# Reading an antibody interface on a nucleotidyltransferase domain, mutation by mutation

The target is a polymerase nucleotidyl transferase domain-containing protein from the DPANN group of archaea. The binder is an antibody Fv, a heavy and a light variable domain. All structures here are models, and every verdict on binding is a computed prediction, drawn from how a structure prediction model judged the interface, not a laboratory measurement.

Target sequence: MGKKTELNRNLREFVQKVSSDIKITEMYLFGSRAWGKPRKDSDVDLLVVSSKFKKKQKLSRAPSLYLAWDLKYPVDFLCLTPEEFKEKQKIKWSLVNQIVKEGIKVV

Starting antibody, heavy then light chain: VH: QVQLKQSGPGLVQPSQSLSITCTVSGFFFTENAVHWVRQSPGKGLEWLGVIDSDGTKYYNTPFTSRLSINKDNSKSQVFFKMNSLQSNDTAIYYCARPRFDGSYFVAYWGQGTLVTVSA VL: DILLTQSPVILSVSPGERVSFSCRASQSDLSFLHWYQQRTNGSPRLLIKYNSIRRSGIPSRFSGSGSGTDFTLSINSVESEDIADYYCQQAYDNHVTFGAGTKLELK

Binder residues carry the prefix H: or L: and are counted sequentially along each chain, not by an antibody numbering scheme. Residues without a prefix belong to the target.

## The site

The modelled site combines three kinds of surface. One is acidic: D43 and D45, with D76 nearby on a strand. One is greasy: L59, P63, Y66 and L67 on a helix, with L95 further along the chain. The third is a positive charge, K58.

In the starting model, H:R99 formed salt bridges with D43, D45 and D76, while H:F100 packed beside it against F30, D45 and D76. H:D54 and H:D101 paired with K58, and H:S53 hydrogen-bonded to it. H:Y58 and H:Y104 covered L59, and H:F28 and H:E31 met L95. On the light chain, L:F32, L:Y50 and L:I53 lay over P63, Y66 and L67, L:K49 paired with D76, and L:S56 and L:G57 held D41.

This antibody was the first template. A mutant replaced it only when predicted to bind better.

## H:D52W

H:D52W, in CDR-H2, was predicted to weaken binding, so the template stayed unchanged. The aspartate had only grazed K58. The tryptophan packed against L59 instead, while H:R99 lost its packing on D43. A likely reason is that a bulky, uncharged ring is a poor substitute for a small acid beside a lysine.

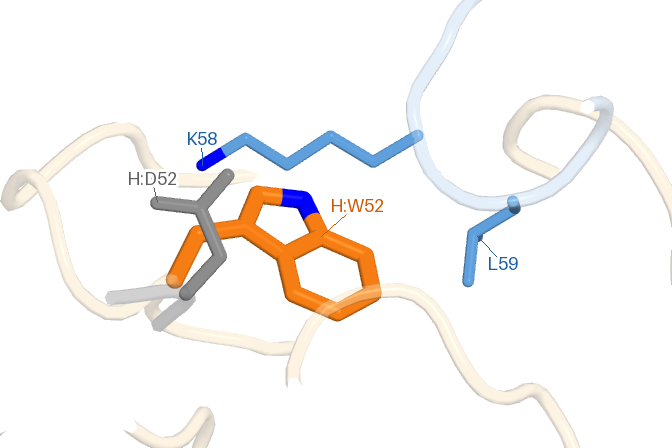
Close-up of H:D52W, with the old side chain gray, the new one orange, and the target's K58 and L59 blue. The close-ups each come from a single predicted structure, whose polar contacts are dashed; only those that persist from model to model count as bonds in the text.

## H:S53W and L:S56T

This double mutant, with one mutation in CDR-H2 and one in CDR-L2, underperformed the template in silico and was dropped. H:S53 had hydrogen-bonded to K58; the tryptophan packed against K58 and K88 instead. L:T56 kept the side-chain bond to the backbone of D41 and gained one to D43, but lost the one to R39. H:R99 again lost its packing on D43. Trading a polar contact for bulk near two lysines may have cost binding, but the pair cannot be separated.

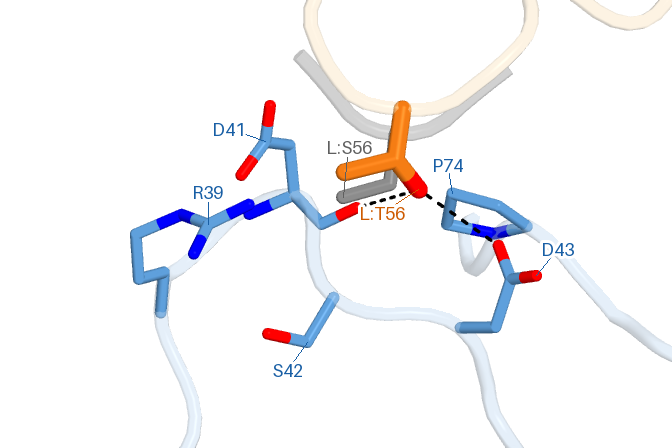
Close-up of L:S56T, with the target's R39, D41, S42, D43 and P74.

## H:F28Y and H:F100P

Together, these mutations in CDR-H1 and CDR-H3 were predicted to diminish binding, and the template stood. H:Y28 kept its packing on L95 and added a hydrogen bond to Q98. H:P100, however, gave up F30, D45 and D76 and touched L95 instead. Elsewhere, H:D101 lost its salt bridge with K58, and H:E31 its packing on S94. The smaller, non-aromatic proline probably filled the space less well, though the test did not isolate it.

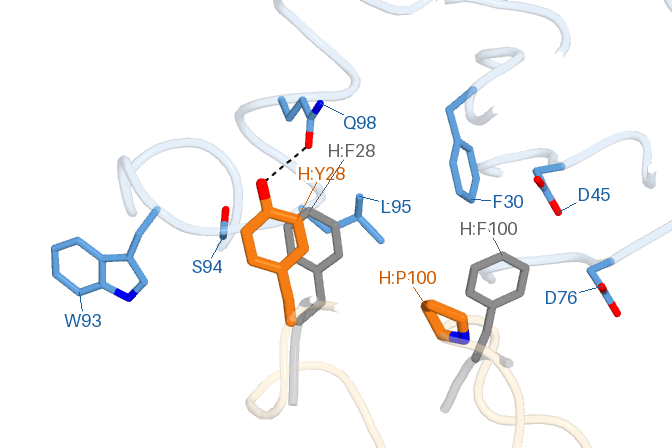
Close-up of H:F28Y and H:F100P, with the target's F30, D45, D76, W93, S94, L95 and Q98.

## H:S53L, H:D54G and H:Y58R

This triple mutant in CDR-H2 was predicted to weaken binding and was not kept. The template had a hydrogen bond from H:S53 to K58, a salt bridge from H:D54 to K58, and packing of H:Y58 on L59. None of the three replacements held a lasting contact with the target. Removing an acid and adding an arginine near a lysine is unfavorable on charge grounds, which may explain part of the loss.

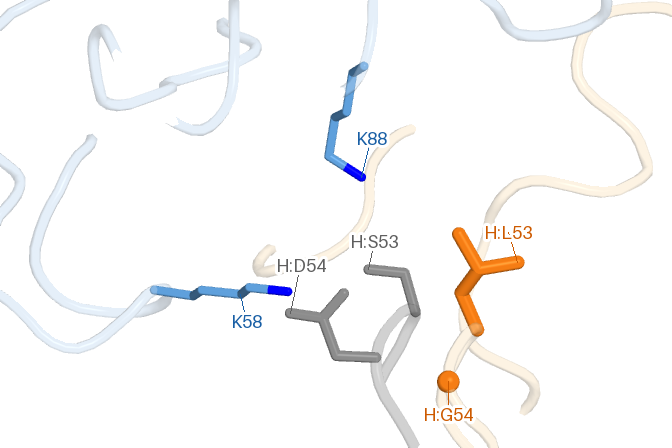
Close-up of H:S53L and H:D54G, with the target's K58 and K88.

## L:S52R

L:S52R, a single mutation in CDR-L2, outperformed the template in silico and was carried forward. The serine had made no lasting contact. The arginine's side chain hydrogen-bonded to the backbone of W69, and neighboring L:I53 now packed against W69 too. There were costs: H:E31 lost its packing on S94, and H:D54 came close to E84, which has the same charge. The long, polar arginine probably helped by reaching a surface that serine could not.

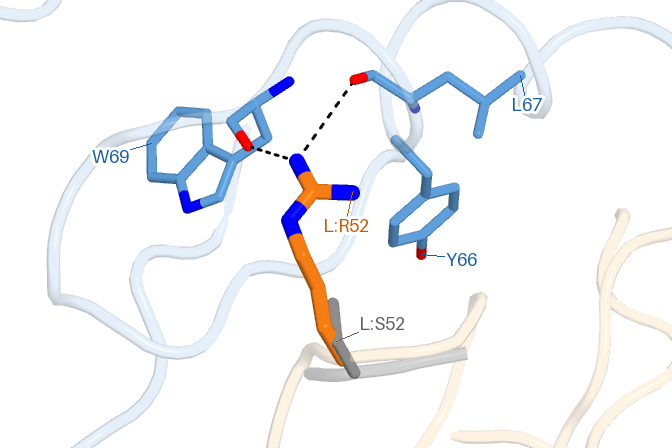
Close-up of L:S52R, with the target's Y66, L67 and W69.

## H:R99K and H:S103Q

Made on the template that now held L:R52, this CDR-H3 pair was predicted to strengthen binding, and both mutations were kept. H:K99 retained the salt bridges with D43, D45 and D76, losing only its packing on D43. H:S103 had merely brushed L59 and Y66, whereas H:Q103 hydrogen-bonded to D76. The K58 salt bridge passed from H:D54 to H:D52, and H:D54 no longer crowded E84. L:R52 also gained a bond to the backbone of Y66. The added polar contact with D76 may have helped, but the two mutations were never tested apart.

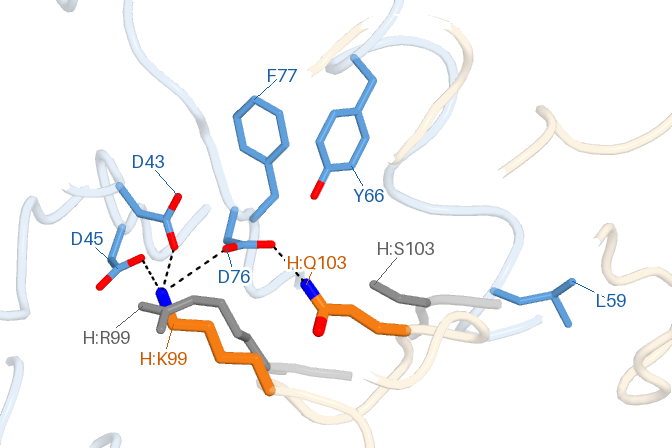
Close-up of H:R99K and H:S103Q, with the target's D43, D45, L59, Y66, D76 and F77.

## H:K99A, L:S31I and L:N94Y

This triple mutant was predicted to bind less well than the template, which remained in place. H:A99 lost all three salt bridges and only grazed D76. L:31 touched nothing lasting before or after, while L:Y94 gained packing on Q57 and L59. Other contacts disappeared, including the hydrogen bond from L:D93 to Q57. Stripping the positive charge from an acidic cluster is the likeliest cause, though the other two mutations may have contributed.

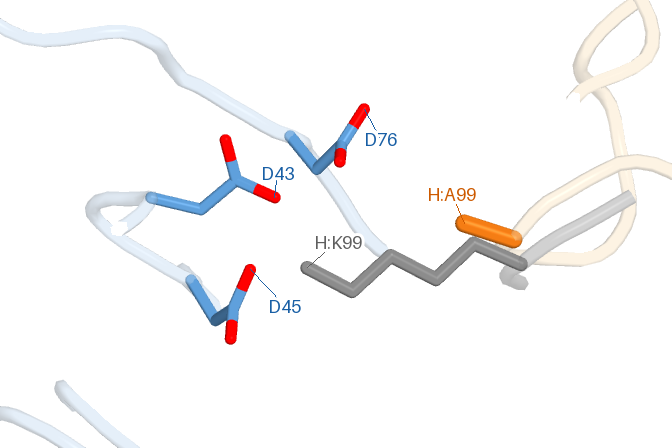
Close-up of H:K99A, with the target's D43, D45 and D76.

## H:E31D

H:E31D, in CDR-H1, was predicted to be tolerated: it ranked about level with the template, which was retained. The glutamate had packed against S94 and L95 and hydrogen-bonded to the backbone of L95. The aspartate kept only that bond. Being shorter but equally charged, it could plausibly preserve the polar contact while giving up the packing.

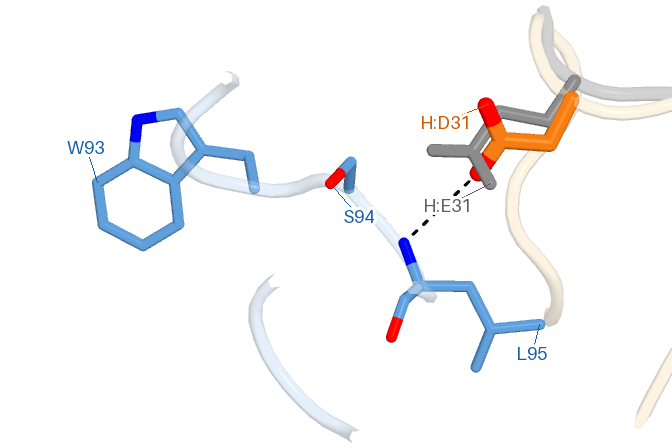
Close-up of H:E31D, with the target's W93, S94 and L95.

## H:D52W and L:N94Y

This double mutant was predicted to be badly damaging, and the template was kept. H:D52 now held the salt bridge with K58, and the tryptophan merely grazed that lysine. H:S53 also lost its bond to K58. L:Y94 hydrogen-bonded to Q57 and packed against it, but L:D93 lost its own bond to the same residue. Loss of the acid facing K58 is a reasonable suspect, although L:N94Y cannot be excluded.

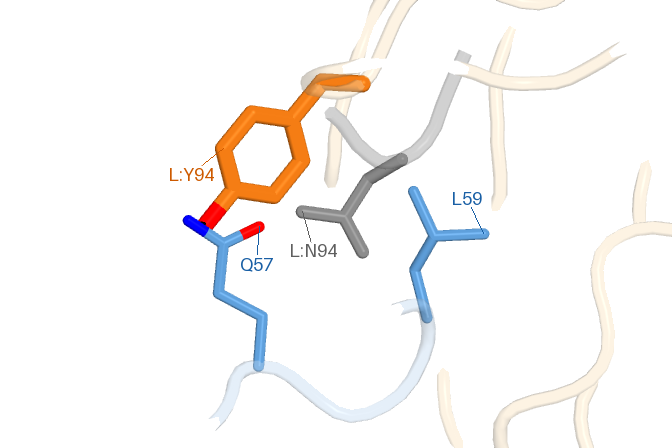
Close-up of L:N94Y, with the target's Q57 and L59.

## H:F100Y, L:K49V and L:I53F

This triple mutant was predicted to boost binding, and all three mutations entered the template. H:Y100 kept the phenylalanine's packing on F30, D45, D76, L78 and L95 and added a hydrogen bond to D45. L:F53 covered W69 as well as Y66. L:V49 gave up the lysine's salt bridge with D76 and its bond to the backbone of V75, but L:R55 now paired with D76. L:R52 lost its backbone bonds to Y66 and W69. Larger or more polar aromatic side chains may have outweighed these losses; no single mutation can take the credit.

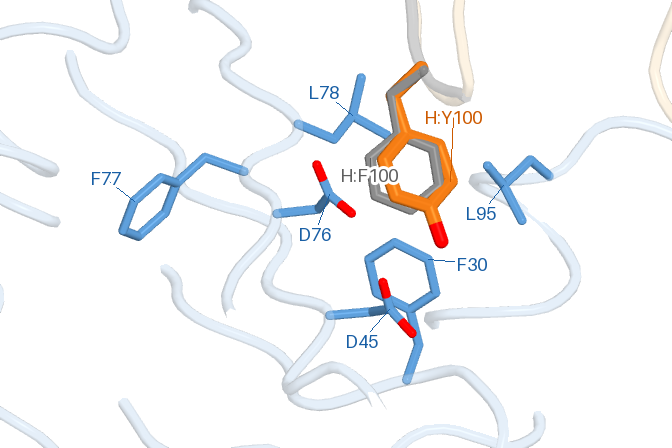
Close-up of H:F100Y, with the target's F30, D45, D76, F77, L78 and L95.

## H:Y104I and L:F32L

Against the updated template, this pair was predicted to weaken binding and was set aside. H:I104 still packed against L59, as the tyrosine had. L:L32 kept P63 but lost L67, and the bond from L:D93 to Q57 disappeared. Both mutations replaced an aromatic ring with a smaller aliphatic group, which probably covered the greasy helix less fully.

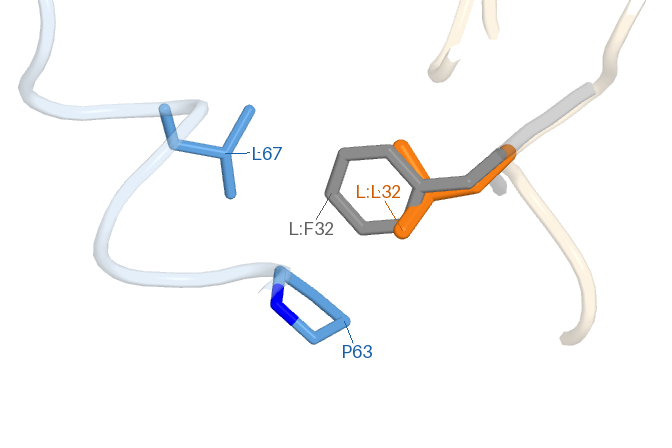
Close-up of L:F32L, with the target's P63 and L67.

## H:G102Q, L:V49P and L:S56D

This combination was predicted to be severely damaging, so none of it was retained. H:Q102 actually gained contacts, packing against K58 and C79 and bonding to the backbone of C79. L:P49 lost a slight touch on Y66. L:D56 formed a salt bridge with R39 but sat near the like-charged D41, losing the serine's bond to the D41 backbone and its packing on P74. L:Y50 also let go of P63. Acid-against-acid repulsion at D41 is one plausible contributor among three changes.

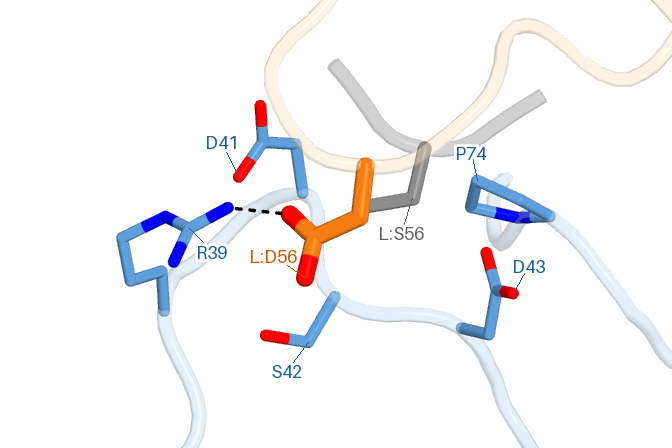
Close-up of L:S56D, with the target's R39, D41, S42, D43 and P74.

## H:D52L, H:Y104R and L:S56A

This triple mutant fell far below the template in predicted binding and was rejected. H:L52 lost the salt bridge with K58 and found no lasting contact. H:R104 still packed against L59. L:A56 kept P74 but lost the bond to the backbone of D41. H:S53 and L:D93 also lost their hydrogen bonds to K58 and Q57. Removing an acid and adding a base near K58 may have hurt, but the shares are unknown.

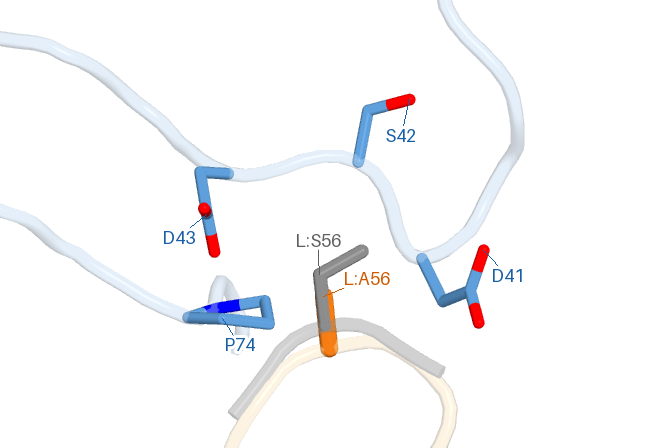
Close-up of L:S56A, with the target's D41, S42, D43 and P74.

## H:F105P

This single CDR-H3 mutation was predicted to weaken binding greatly, and the template stayed. H:F105 had only skimmed Y66 and D76, and the proline touched neither. The K58 salt bridge moved from H:D52 back to H:D54, which again came near E84, and L:S56 lost its packing on P74. The loss of a large aromatic group may matter, but these modest contact changes do not fully explain so large a drop.

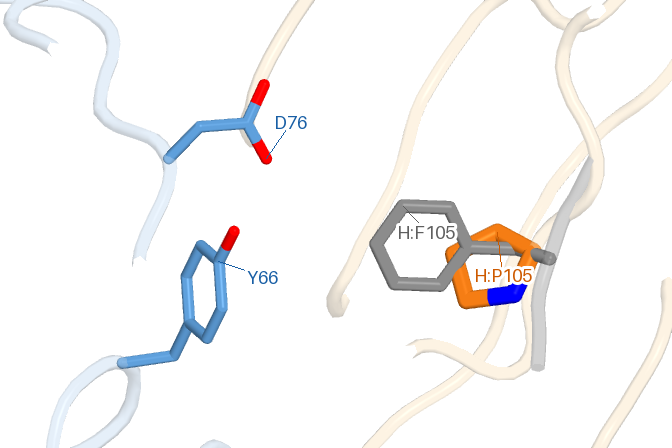
Close-up of H:F105P, with the target's Y66 and D76.

## H:S53T

H:S53T was predicted to be neutral, leaving the template as it was. The serine's hydrogen bond to K58 gave way to a glancing touch. Threonine is similarly small and polar, which may be why it was accepted; the bond itself seems to have added little.

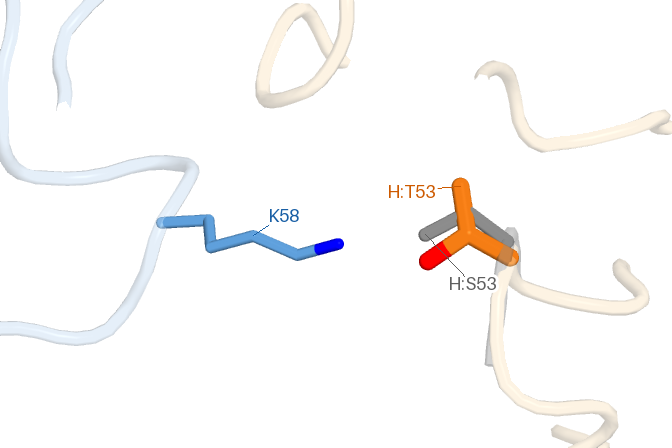
Close-up of H:S53T, with the target's K58.

## H:F28L

H:F28L performed about as well as the template in silico and was not adopted. The phenylalanine had packed against S94 and L95; the leucine kept only S94. Both are hydrophobic, and that shared character may suffice at this edge of the site.

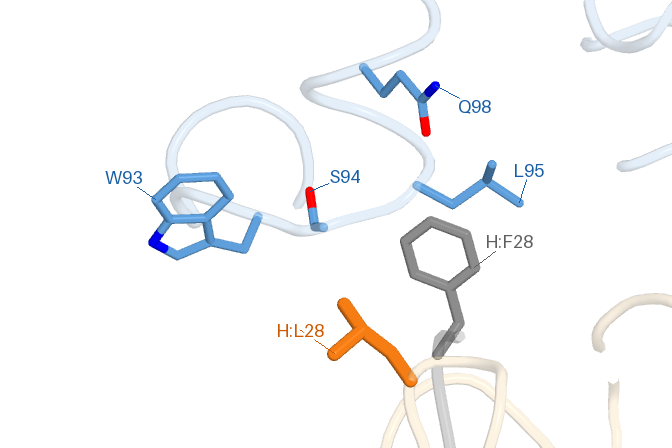
Close-up of H:F28L, with the target's W93, S94, L95 and Q98.

## H:E31Y, H:D101Y and L:A91W

This triple mutant was predicted to diminish binding sharply and was discarded. H:Y31 lost every lasting contact its glutamate had made with S94 and L95. H:Y101 exchanged a salt bridge with K58 for packing on K58, L80 and E84 and a hydrogen bond to E84. L:W91 packed against L59, but L:D93 lost its bond to Q57. New contacts did not make up for the change, perhaps because two acids were lost, one of them facing a lysine.

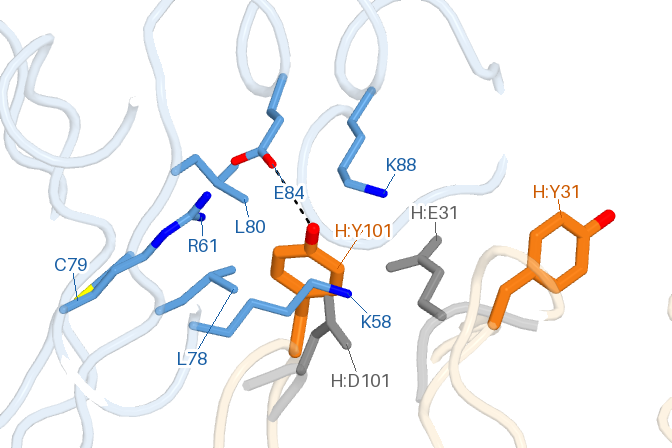
Close-up of H:E31Y and H:D101Y, with the target's K58, R61, L78, C79, L80, E84 and K88.

## H:E31Q, L:R54K and L:R55K

This triple mutant was predicted to match the template, which was kept. H:Q31 only grazed S94, having lost the bond to the backbone of L95. L:K54 brushed P74 just as the arginine had. L:K55 preserved the salt bridge with D76 and added a bond to the backbone of V75. Conserving positive charge in CDR-L2 probably helped keep the balance even.

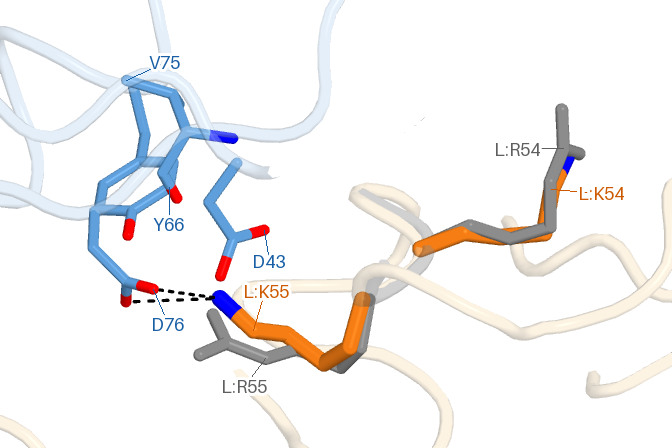
Close-up of L:R54K and L:R55K, with the target's D43, Y66, V75 and D76.

## The best design

The overall best was the template set by H:F100Y, L:K49V and L:I53F, which also carried L:S52R, H:R99K and H:S103Q. It was predicted to bind far better than the starting antibody.

Best design, heavy then light chain: VH: QVQLKQSGPGLVQPSQSLSITCTVSGFFFTENAVHWVRQSPGKGLEWLGVIDSDGTKYYNTPFTSRLSINKDNSKSQVFFKMNSLQSNDTAIYYCARPKYDGQYFVAYWGQGTLVTVSA VL: DILLTQSPVILSVSPGERVSFSCRASQSDLSFLHWYQQRTNGSPRLLIVYNRFRRSGIPSRFSGSGSGTDFTLSINSVESEDIADYYCQQAYDNHVTFGAGTKLELK

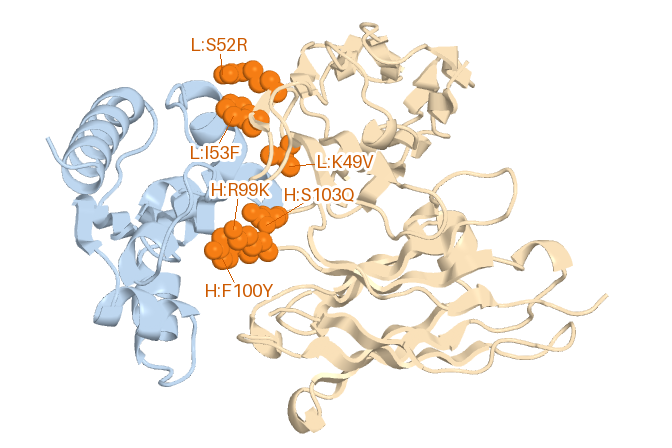
The whole modelled complex, with the target pale blue, the binder pale orange, and side chains that differ from the start shown as orange spheres.

## What this target wants from a binder

The predictions favor a positive side chain at H:99, facing D43, D45 and D76. Arginine and lysine both served, while alanine appeared in a weaker combination. Beside it, H:100 favored an aromatic: tyrosine came in with a successful trio, proline with a failed pair. A polar glutamine at H:103 may add to the hold on D76. Positive charge at L:55 also suited D76, and once it was engaged there, L:49 could apparently do without its lysine.

Around K58, the predictions favor acids. Every replacement of H:D52 lost, including tryptophan tested alone, and H:D101Y belonged to a sharply weaker trio. H:S53 was more forgiving of a small polar change, but bulky or greasy replacements there appeared only in losing combinations.

The greasy helix and W69 favor broad aromatic cover from L:F32, L:Y50 and L:F53, with H:Y104 over L59, although the evidence at each position comes from grouped mutations or contacts alone. L:S52R was favored on its own, even though its hydrogen bonds did not persist in the best model. At L:56, small serine beside D41 looks safest, since threonine, aspartate and alanine all arrived in weaker combinations.

The rim near L95 is more permissive: H:28 accepted leucine, and H:31 accepted aspartate. What to avoid most clearly is proline at H:105, damaging by itself. Beyond that, the predictions advise against removing acids near K58, placing new acids against D41, or assuming that an added contact, such as those of L:N94Y, will repay what is lost around it.